Scientist: The target is bacterial dephospho-CoA kinase: MPANSEPVTTEPSKLNPQNSQTPQNSALIRRIIGLTGSISTGKTTVSNYLANTHKLPVFDADIYAREAVNLDSPILRQISERYSDDILLSDGNLDRKKLGQIIFNNPDERRWLELQIHPYVRERLINSSKSYICQGENSKSPIILVVPLLFESNMTDLVTEIWVVSCAPAHQLERLMQRDHLTLEQAQARINSQMPIEEKCARADVVLDNSSTLENLLQQVDSALNRQPLP
The starting binder, an 85-residue minibinder: MRTVAELTAGAETPEELARLALKGFDELLDEAERRAEEGDDEDAGVMSDLLDDFIEEAPEAFAERGWSPDAESMALILQVLRGPQ

Structure prediction before any mutation:
């Protein structure tokens, strides 16, 4: 006859808290890639490839700047309080032409507007990154921040590595002439007025060279994604 | 069509540069709106690219003169004024 004394078994009152507080992935630092470059170097081609083929999270500073004054935004309400409801179109959206007219001769108003927009863009880049990290549990997938003025806006502190898209001046010139229907002289003037790409490349962790084929550029992107962090 | 460098030539202060850039951008926006009203989808794509290029070029005109805070301010303002097409 089996005499069963049931063991008093309790699961440990809690699992090793190491699973919640010291994940090994934290020691490898989540990659936050700042993507930048000069005019017509192919930043959008790279960002679209990262988003659509690699399914990586891509957060764009320019999109956030445009969103800052969307319908129902707190910033739009502040604009309408400052300039009256006449600044709004009949559908409640910002009359951007009227805003432009107000700020044209008023540097104080331009400064006021910038002070509303800049913290919003920065906060959106931070919060979108944090939200993705929280969803992504054990994922080490890089996060992409597209910031055309990454150095000039002092947003390098938001990223762990900097990617600069670059191309040979001759190819940049050709693209500007074809895309924008510019004369050679006009395209050369645009290129000559830019901050030297060499200065941006010197500060970059990765330089993506778009002077050859699209396939070559995308292979460089794949190689840069597989880059291993320092121990 | 005039480049940002041509439009802003002769600016000696950040305020002069800002006014010239804002004027040039407003004229480009007006042209984009006029072409969109005419219903030419090919021209609309060209104008969208020109607006994006202007937004990229105008801040660089500030930066190359050593006016980097004004460069960022101009970039944010132009994005706000650009809006959806």
């Amino acid at each position: 006859m089996p005499a069963n004394s049931e063991p008093v078994t309790t699961e440990p009152s809690k699992l090793n808290p190491q699973n919640s507080q010291t994940p090994q992935n934290s020691a490898l630092i989540r990659r936050i890639i700042g993507l930048t470059g000069s005019i017509s170097t192919g930043k959008t081609t790279v960002s679209n490839y990262l988003a659509n083929t690699h399914k990586l999270p891509v957060f764009d500073a320019d999109i956030y700047a445009r969103e800052a004054v969307n319908l129902d935004s707190p910033i739009l309400r502040q604009i309408s309080e400052r300039y009256s409801d006449d600044i709004l179109l009949s559908d409640g959206n910002l009359d951007r032409k009227k805003l432009g007219q107000i700020i044209f001769n008023n540097p104080d108003e331009r400064r006021w507007l910038e002070l509303q927009i800049h913290p919003y863009v920065r906060e959106r880049l931070i919060n979108s990154s944090k939200s993705y990290i929280c969803q992504g549990e054990n994922s080490k997938s890089p996060i992409i921040l597209v910031v055309p003025l990454l150095f000039e806006s002092n947003m390098t502190d938001l990223v762990t590595e900097i990617w600069v898209v670059s191309c040979a001046p001759a190819h940049q010139l050709e693209r500007l002439m074809q895309r924008d229907h510019l004369t050679l002289e006009q395209a050369q003037a645009r290129i000559n007025s830019q901050m030297p790409i060499e200065e941006k490349c010197a500060r970059a962790d990765v330089v993506l060279d778009n002077s050859s084929t699209l396939e070559n550029l995308l292979q460089q992107v794949d190689s840069a994604l597989n880059r291993q962090p320092l121990p | 069509m005039r480049t940002v460098a041509e439009l802003t030539a002769g600016a000696e202060t950040p305020e002069e540069l800002a006014r010239l850039a804002l004027k040039g951008f407003d004229e480009l926006l007006d042209e984009a709106e006029r072409r969109a009203e005419e219903g030419d989808d090919e021209d609309a794509g060209v104008m969208s690219d020109l607006l994006d290029d202007f937004i990229e070029e105008a801040p660089e005109a500030f930066a190359e003169r050593g006016w980097s805070p004004d460069a960022e301010s101009m970039a944010l303002i132009l994005q706000v004024l650009r809006g959806p097409q």
What does the site look like?

Colleague: It is mostly target helices, with a few loops, and it mixes charge with grease. K43, R66, K97, R110, R179 and R190 supply positive charge; D62, E114, E152 and D180 supply negative. Between them lie greasy patches around I39, V69, L99, F104 and I117. The binder covers this with its helices 2, 3 and 4. Structures and binding effects alike come from a model's calculations, not from the bench.

Scientist: Start with D26L. D26 sits on helix 2 and forms a salt bridge with the target's K97. What happens when leucine replaces that acid?

Colleague: Predicted affinity is essentially unchanged, so D26 stays. L26 rests against the target's G100 instead, and the binder's E33 picks up a salt bridge with K97. That substitute charge pairing may offset the lost one.

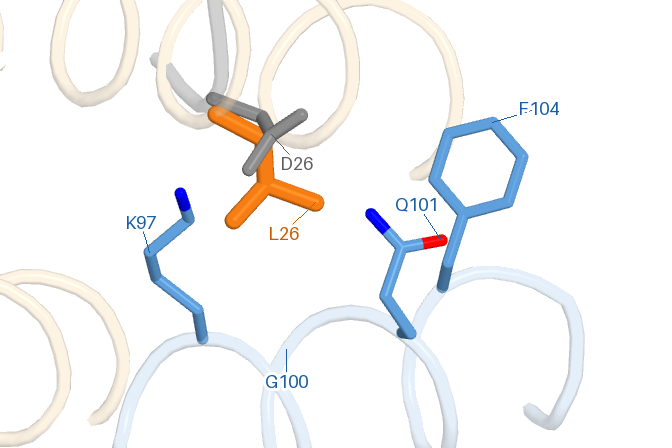
Close-up of D26L, with the old side chain in gray, the new one in orange and target residues K97, G100, Q101 and F104 in blue. Throughout, dashed lines are the polar contacts of just the one model drawn; the text goes by what most predictions agree on, which may be fewer bonds.

Scientist: Next, E56D. E56 is on helix 3, where it touches the target's I39 and pairs with K43. Aspartate keeps the charge on a shorter arm. Does that matter?

Colleague: Hardly: the design is expected to bind about as well as before, and E56 is kept. D56 loses both contacts and ends up near the target's D62, a like charge. Since the total barely moves, the K43 pairing probably contributes little.

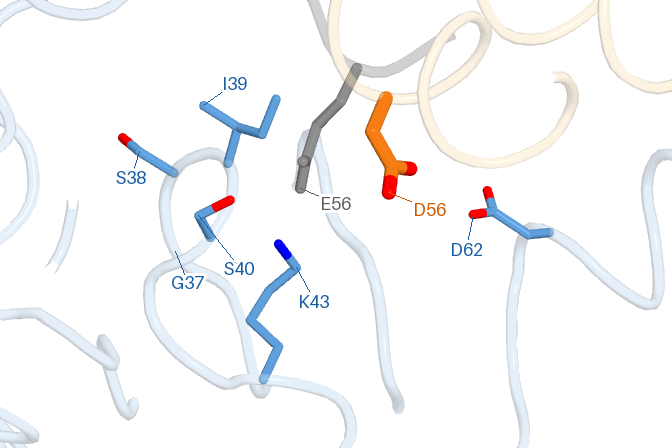
Close-up of E56D, with target residues I39, K43 and D62 among those drawn.

Scientist: Q79N shortens a side chain on helix 4. Q79 hydrogen-bonds to the target's D62 and R66 and lies against A65. Does the shorter amide still serve?

Colleague: It does, and the design is predicted to bind more tightly. N79 is carried forward. It keeps every one of those contacts, so the amide group seems to suit this pair of opposite charges at either length. The gain itself is harder to trace. On helix 3, E64 now pairs with the target's R190 and E60 reaches I39, while P59 and S73 each lose a contact.

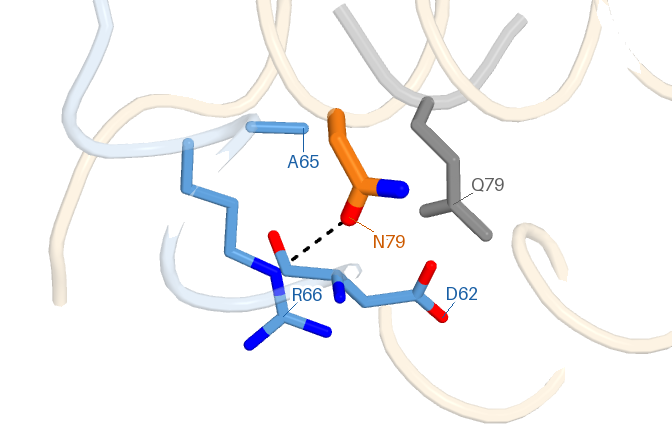
Close-up of Q79N, with target residues D62, A65 and R66.

Scientist: Now D49Y, on helix 3. In the running best, D49 has no steady contact with the target. Could a large aromatic ring find one?

Colleague: The design is predicted to bind far more weakly, and D49 remains. The model can't settle on a placement for this variant, so there are no new contacts to read. All one can say is that a bulky ring replaces a small, charged side chain, and the contacts don't show why that costs so much.

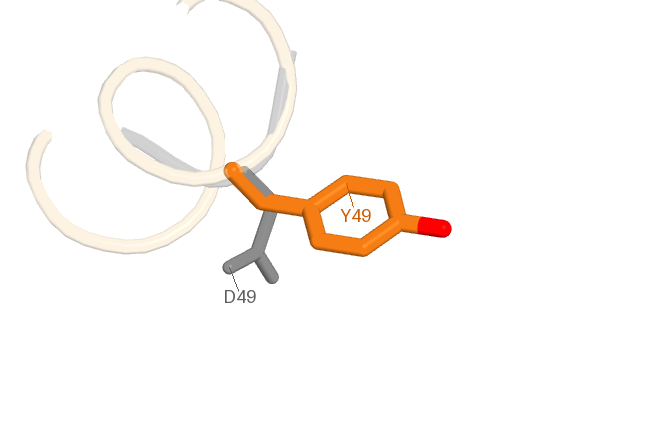
Close-up of D49Y, with the variant laid onto the earlier design's pose and no target residue near enough to be drawn.

Scientist: E60D is another acid-for-acid edit on helix 3. E60 lies against the target's S38 and I39, and its side chain hydrogen-bonds to the backbone of I39. What does aspartate do there?

Colleague: It is expected to reduce affinity, by a plain margin, so E60 stays. D60 only grazes the target's Q194. The shorter side chain probably can't hold the I39 contact. Elsewhere, E15 loses its salt bridge with R110, and E64 loses its pairing with R190.

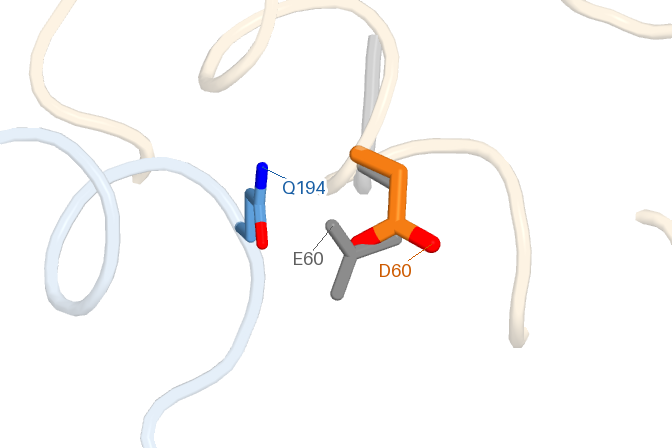
Close-up of E60D, with the old binder laid onto the new pose and target residue Q194 drawn.

Scientist: The next design joins two edits, L22N/L81V. L22, on helix 2, rests on the target's F104. L81, on helix 4, sits against L99 and G100. One becomes polar, the other smaller. How does the pair fare?

Colleague: Predicted binding is much weaker, and both leucines are retained. Again the model gives no trustworthy placement, so the new contacts can't be described. Both edits take greasy bulk away from greasy target surface, a likely source of trouble, but nothing here separates their shares.

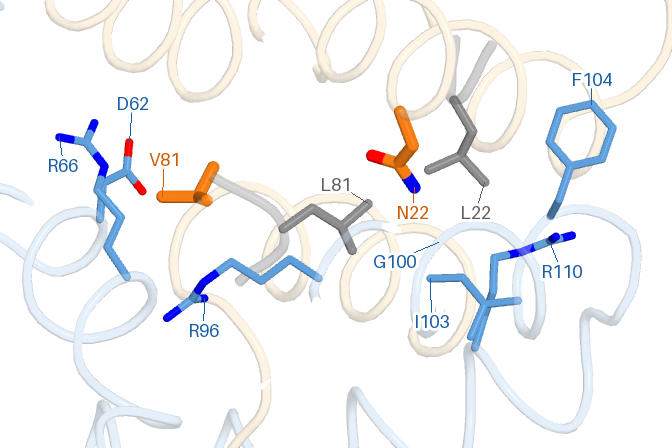
Close-up of L81V and L22N, with the variant laid onto the earlier design's pose and target residues including F104, R110 and G100.

Scientist: L50R swaps grease for positive charge on helix 3. In the running best L50 has no steady target contact, though in the starting design it lay against D180. Does arginine help?

Colleague: Yes, the design is predicted to bind more tightly, and R50 joins N79 in the running best. R50 itself just grazes the target's D180. A positive charge near that acid, in place of an exposed greasy side chain, is a plausible reason, though the contact is faint. L22 also gains contact with R110, and E72 with H118, while E64 loses its contacts with R190 and S193.

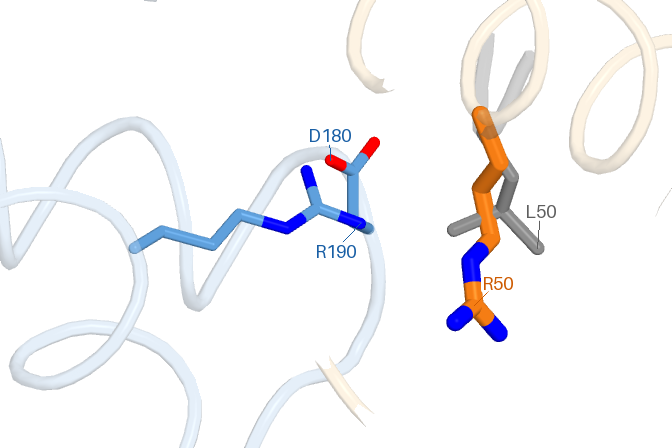
Close-up of L50R, with the old binder laid onto the new pose and target residues D180 and R190.

Scientist: Back to position 60, this time with E60A. E60 now makes only glancing contact with the target's L149, S193, Q194, M195 and K200. Is its charge needed?

Colleague: Apparently not. Affinity is expected to hold steady, and E60 stays in place. A60 settles against the target's I39, while R19 on helix 2 loses a hydrogen bond to N105. A small greasy side chain can meet I39, which D60 did not, and that may be why alanine is tolerated where aspartate was not.

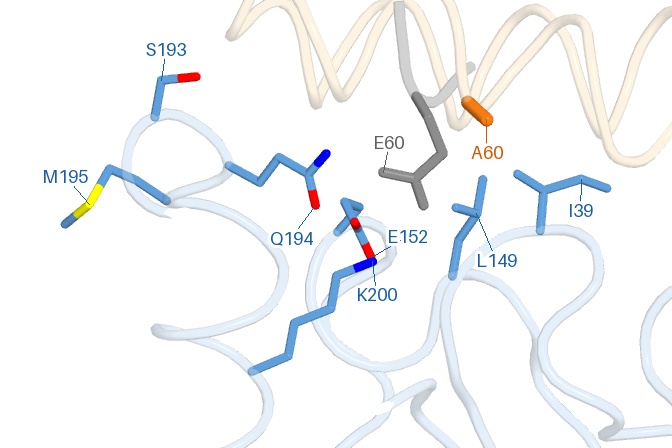
Close-up of E60A, with target residues including I39, L149, E152 and M195.

Scientist: Another pair: T3A/L81N. T3, in the N-terminal loop, just brushes the target's Q186. L81 still covers L99 and G100, and asparagine would put a polar group there. What follows?

Colleague: A large predicted loss of affinity, so neither edit is kept. A3 touches the target's R190, and N81 moves to R96, leaving L99 and G100. Giving up that greasy contact is the likelier cost, but the edits came together, so it isn't proven. Helix 2 changes too: E15 loses its salt bridge with R110.

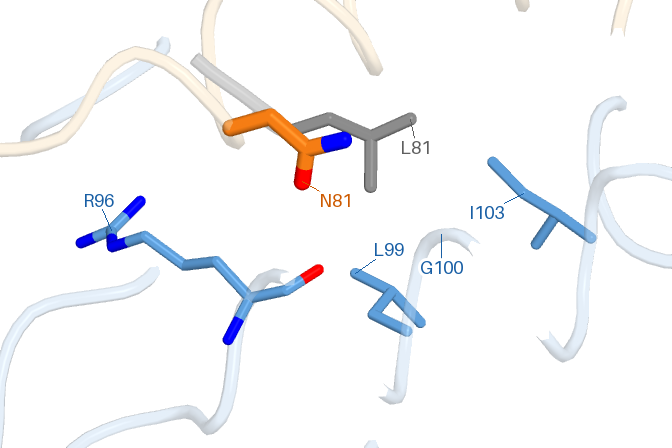
Close-up of L81N, with target residues R96, L99, G100 and I103.

Scientist: D49Y comes round again, now with N79 and R50 in place. D49 still has no steady target contact. Does the new background change the answer?

Colleague: No. The design is again predicted to bind far more weakly, and D49 holds its place. This time the variant can be placed, yet Y49 makes no steady contact either, and E56 even gains one with I39. The contacts leave the loss unexplained, but tyrosine has now failed in two backgrounds.

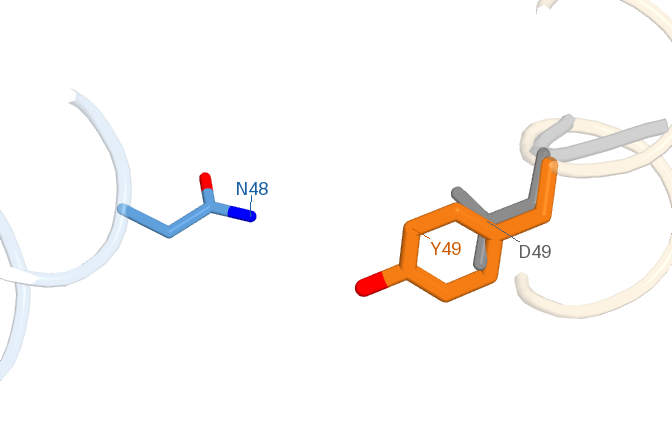
Close-up of D49Y, with the old binder laid onto the new pose and target residue N48 drawn.

Scientist: R50F tests the arginine just adopted, which grazes the target's D180. Phenylalanine brings size and grease without charge. Better or worse?

Colleague: Much worse: affinity is expected to fall sharply, and R50 stays. F50 finds no steady contact, the whole pose shifts, and E15 loses both P107 and R110. Like the original leucine, phenylalanine offers D180 no charge, which may be part of the reason.

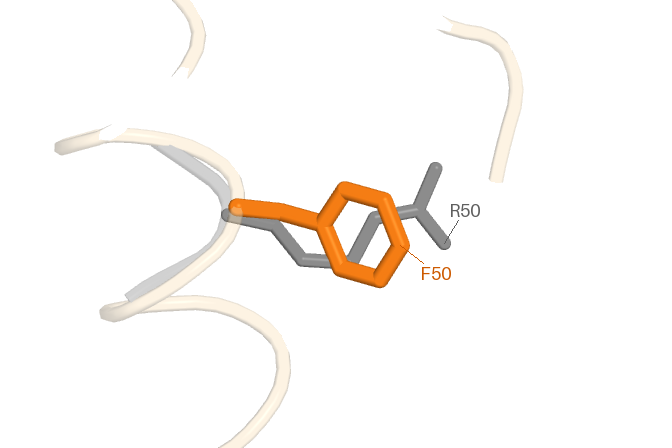
Close-up of R50F, with the old binder laid onto the new pose and no target residue near enough to be drawn.

Scientist: A18G removes a single methyl group from helix 2. A18 only grazes the target's R110. Can so small an edit register?

Colleague: It registers strongly. The design is predicted to bind far more weakly, and A18 is kept. G18 just grazes F104, E15 loses its salt bridge with R110, and L22 and E72 each lose a contact. Glycine makes helices more flexible, so a looser helix 2 is a reasonable guess.

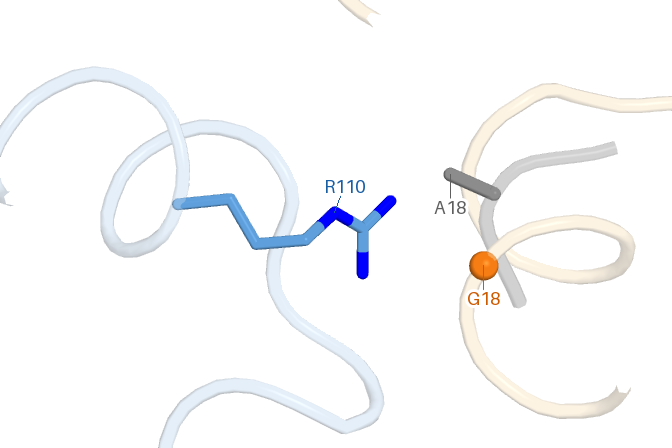
Close-up of A18G, with target residue R110.

Scientist: E57D, on helix 3, again shortens an acid. E57 lies along the target's R190 and forms a salt bridge with it. Does aspartate still reach?

Colleague: It doesn't, and binding is predicted to weaken greatly, so E57 remains. D57 has no steady target contact, the pose shifts, and E15 again loses P107 and R110. The shorter side chain probably falls short of R190.

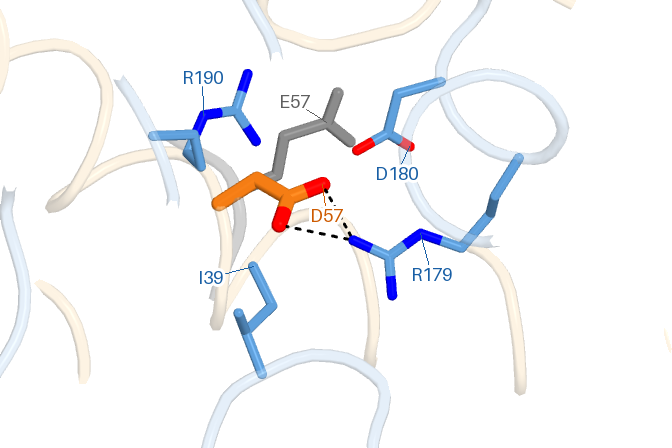
Close-up of E57D, with the old binder laid onto the new pose and target residues I39, R179, D180 and R190.

Scientist: Then D30E/D53G. D30, on helix 2, pairs with the target's K97. D53, on helix 3, pairs with R179 and touches I39, though D180 is a like charge nearby. What does the combination do?

Colleague: It is expected to reduce affinity by a wide margin, and both aspartates stay. E30 only grazes K97, G53 touches nothing steadily, and the pose shifts. Two charge pairings go at once, a likely cause, but the edits can't be judged separately.

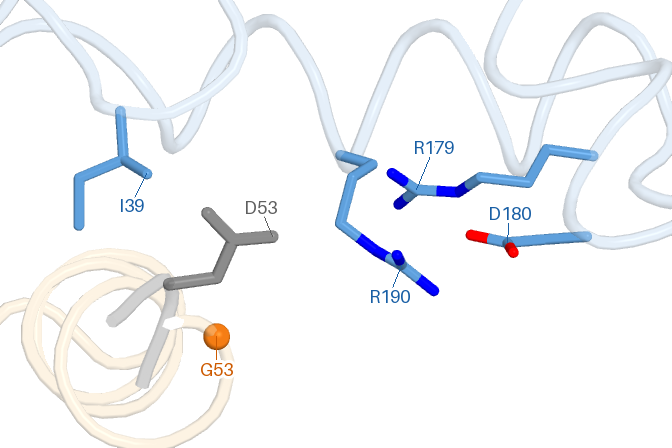
Close-up of D53G, with target residues I39, R179, D180 and R190.

Scientist: E15D/A63I is also a pair. E15, on helix 2, touches the target's P107 and pairs with R110. A63, on helix 3, grazes E152 and M195. One edit shortens an acid, the other adds greasy bulk. The result?

Colleague: The design is predicted to bind more tightly, and both edits are carried forward. D15 keeps both of its contacts, while I63 now sits firmly against E152 and M195. The added greasy surface beside M195 may help, but no variant tests either edit alone. A18 gains contact with R110, L22 loses it, and R19 loses its hydrogen bond to N105.

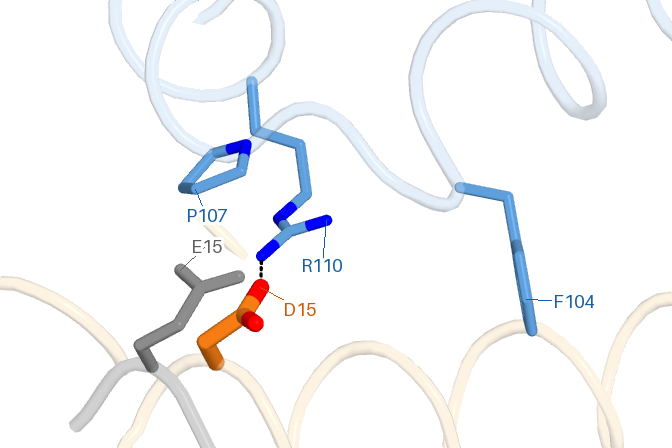
Close-up of E15D, with target residues F104, P107 and R110.

Scientist: And E56S? E56 still pairs with the target's K43, and serine would remove the charge altogether.

Colleague: Predicted affinity stays about level, so E56 is left alone. S56 makes no steady contact. As with E56D, losing the K43 pairing changes little, which again suggests it matters little here.

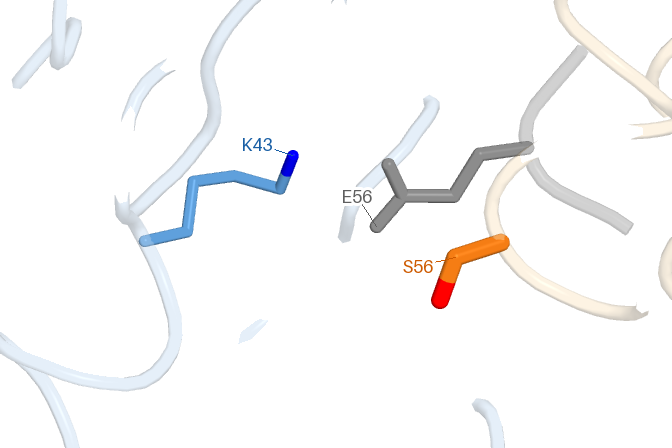
Close-up of E56S, with target residue K43.

Scientist: Which design comes out as the overall best?

Colleague: The one carrying Q79N, L50R, E15D and A63I, predicted to bind far more tightly than the start: MRTVAELTAGAETPDELARLALKGFDELLDEAERRAEEGDDEDAGVMSDRLDDFIEEAPEAFIERGWSPDAESMALILNVLRGPQ

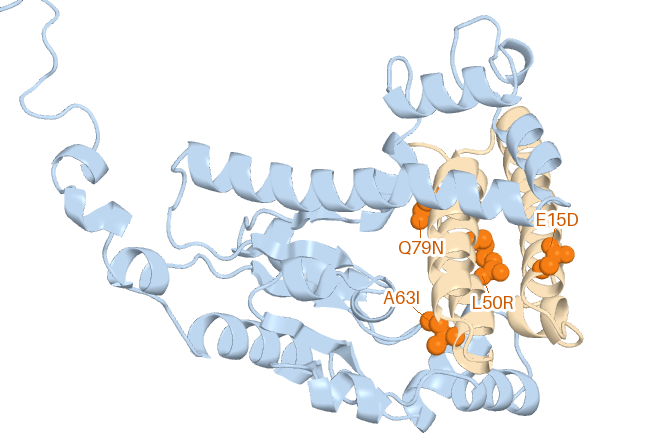
The whole final complex, with the target in pale blue, the binder in pale orange and the side chains that differ from the start as orange spheres.

Scientist: So what does this target want from a binder?

Colleague: The predictions favor acids facing its basic residues, at the right length. On helix 3, E57 should stay glutamate to meet R179 and R190. D53 pairs with R179, and losing it together with the D30 edit was costly. On helix 2, position 15 keeps R110 as either acid, while D26 can be replaced and E56 on helix 3 is dispensable.

Helix 4 wants grease at position 81, against L99 and G100; both designs that changed L81 lost heavily, though each carried a second edit. L76 and V80 also cover greasy surface around I117, but were never tested. Position 79 wants a short amide for D62 and R66.

Scientist: And what should be avoided?

Colleague: Tyrosine at 49, glycine at 18, and aspartate at 60, where alanine is tolerated. At 50, the predictions favor arginine over leucine or phenylalanine, near D180. Isoleucine at 63 looks promising, but its benefit isn't separated from that of D15. Whether any of these designs truly binds remains unknown.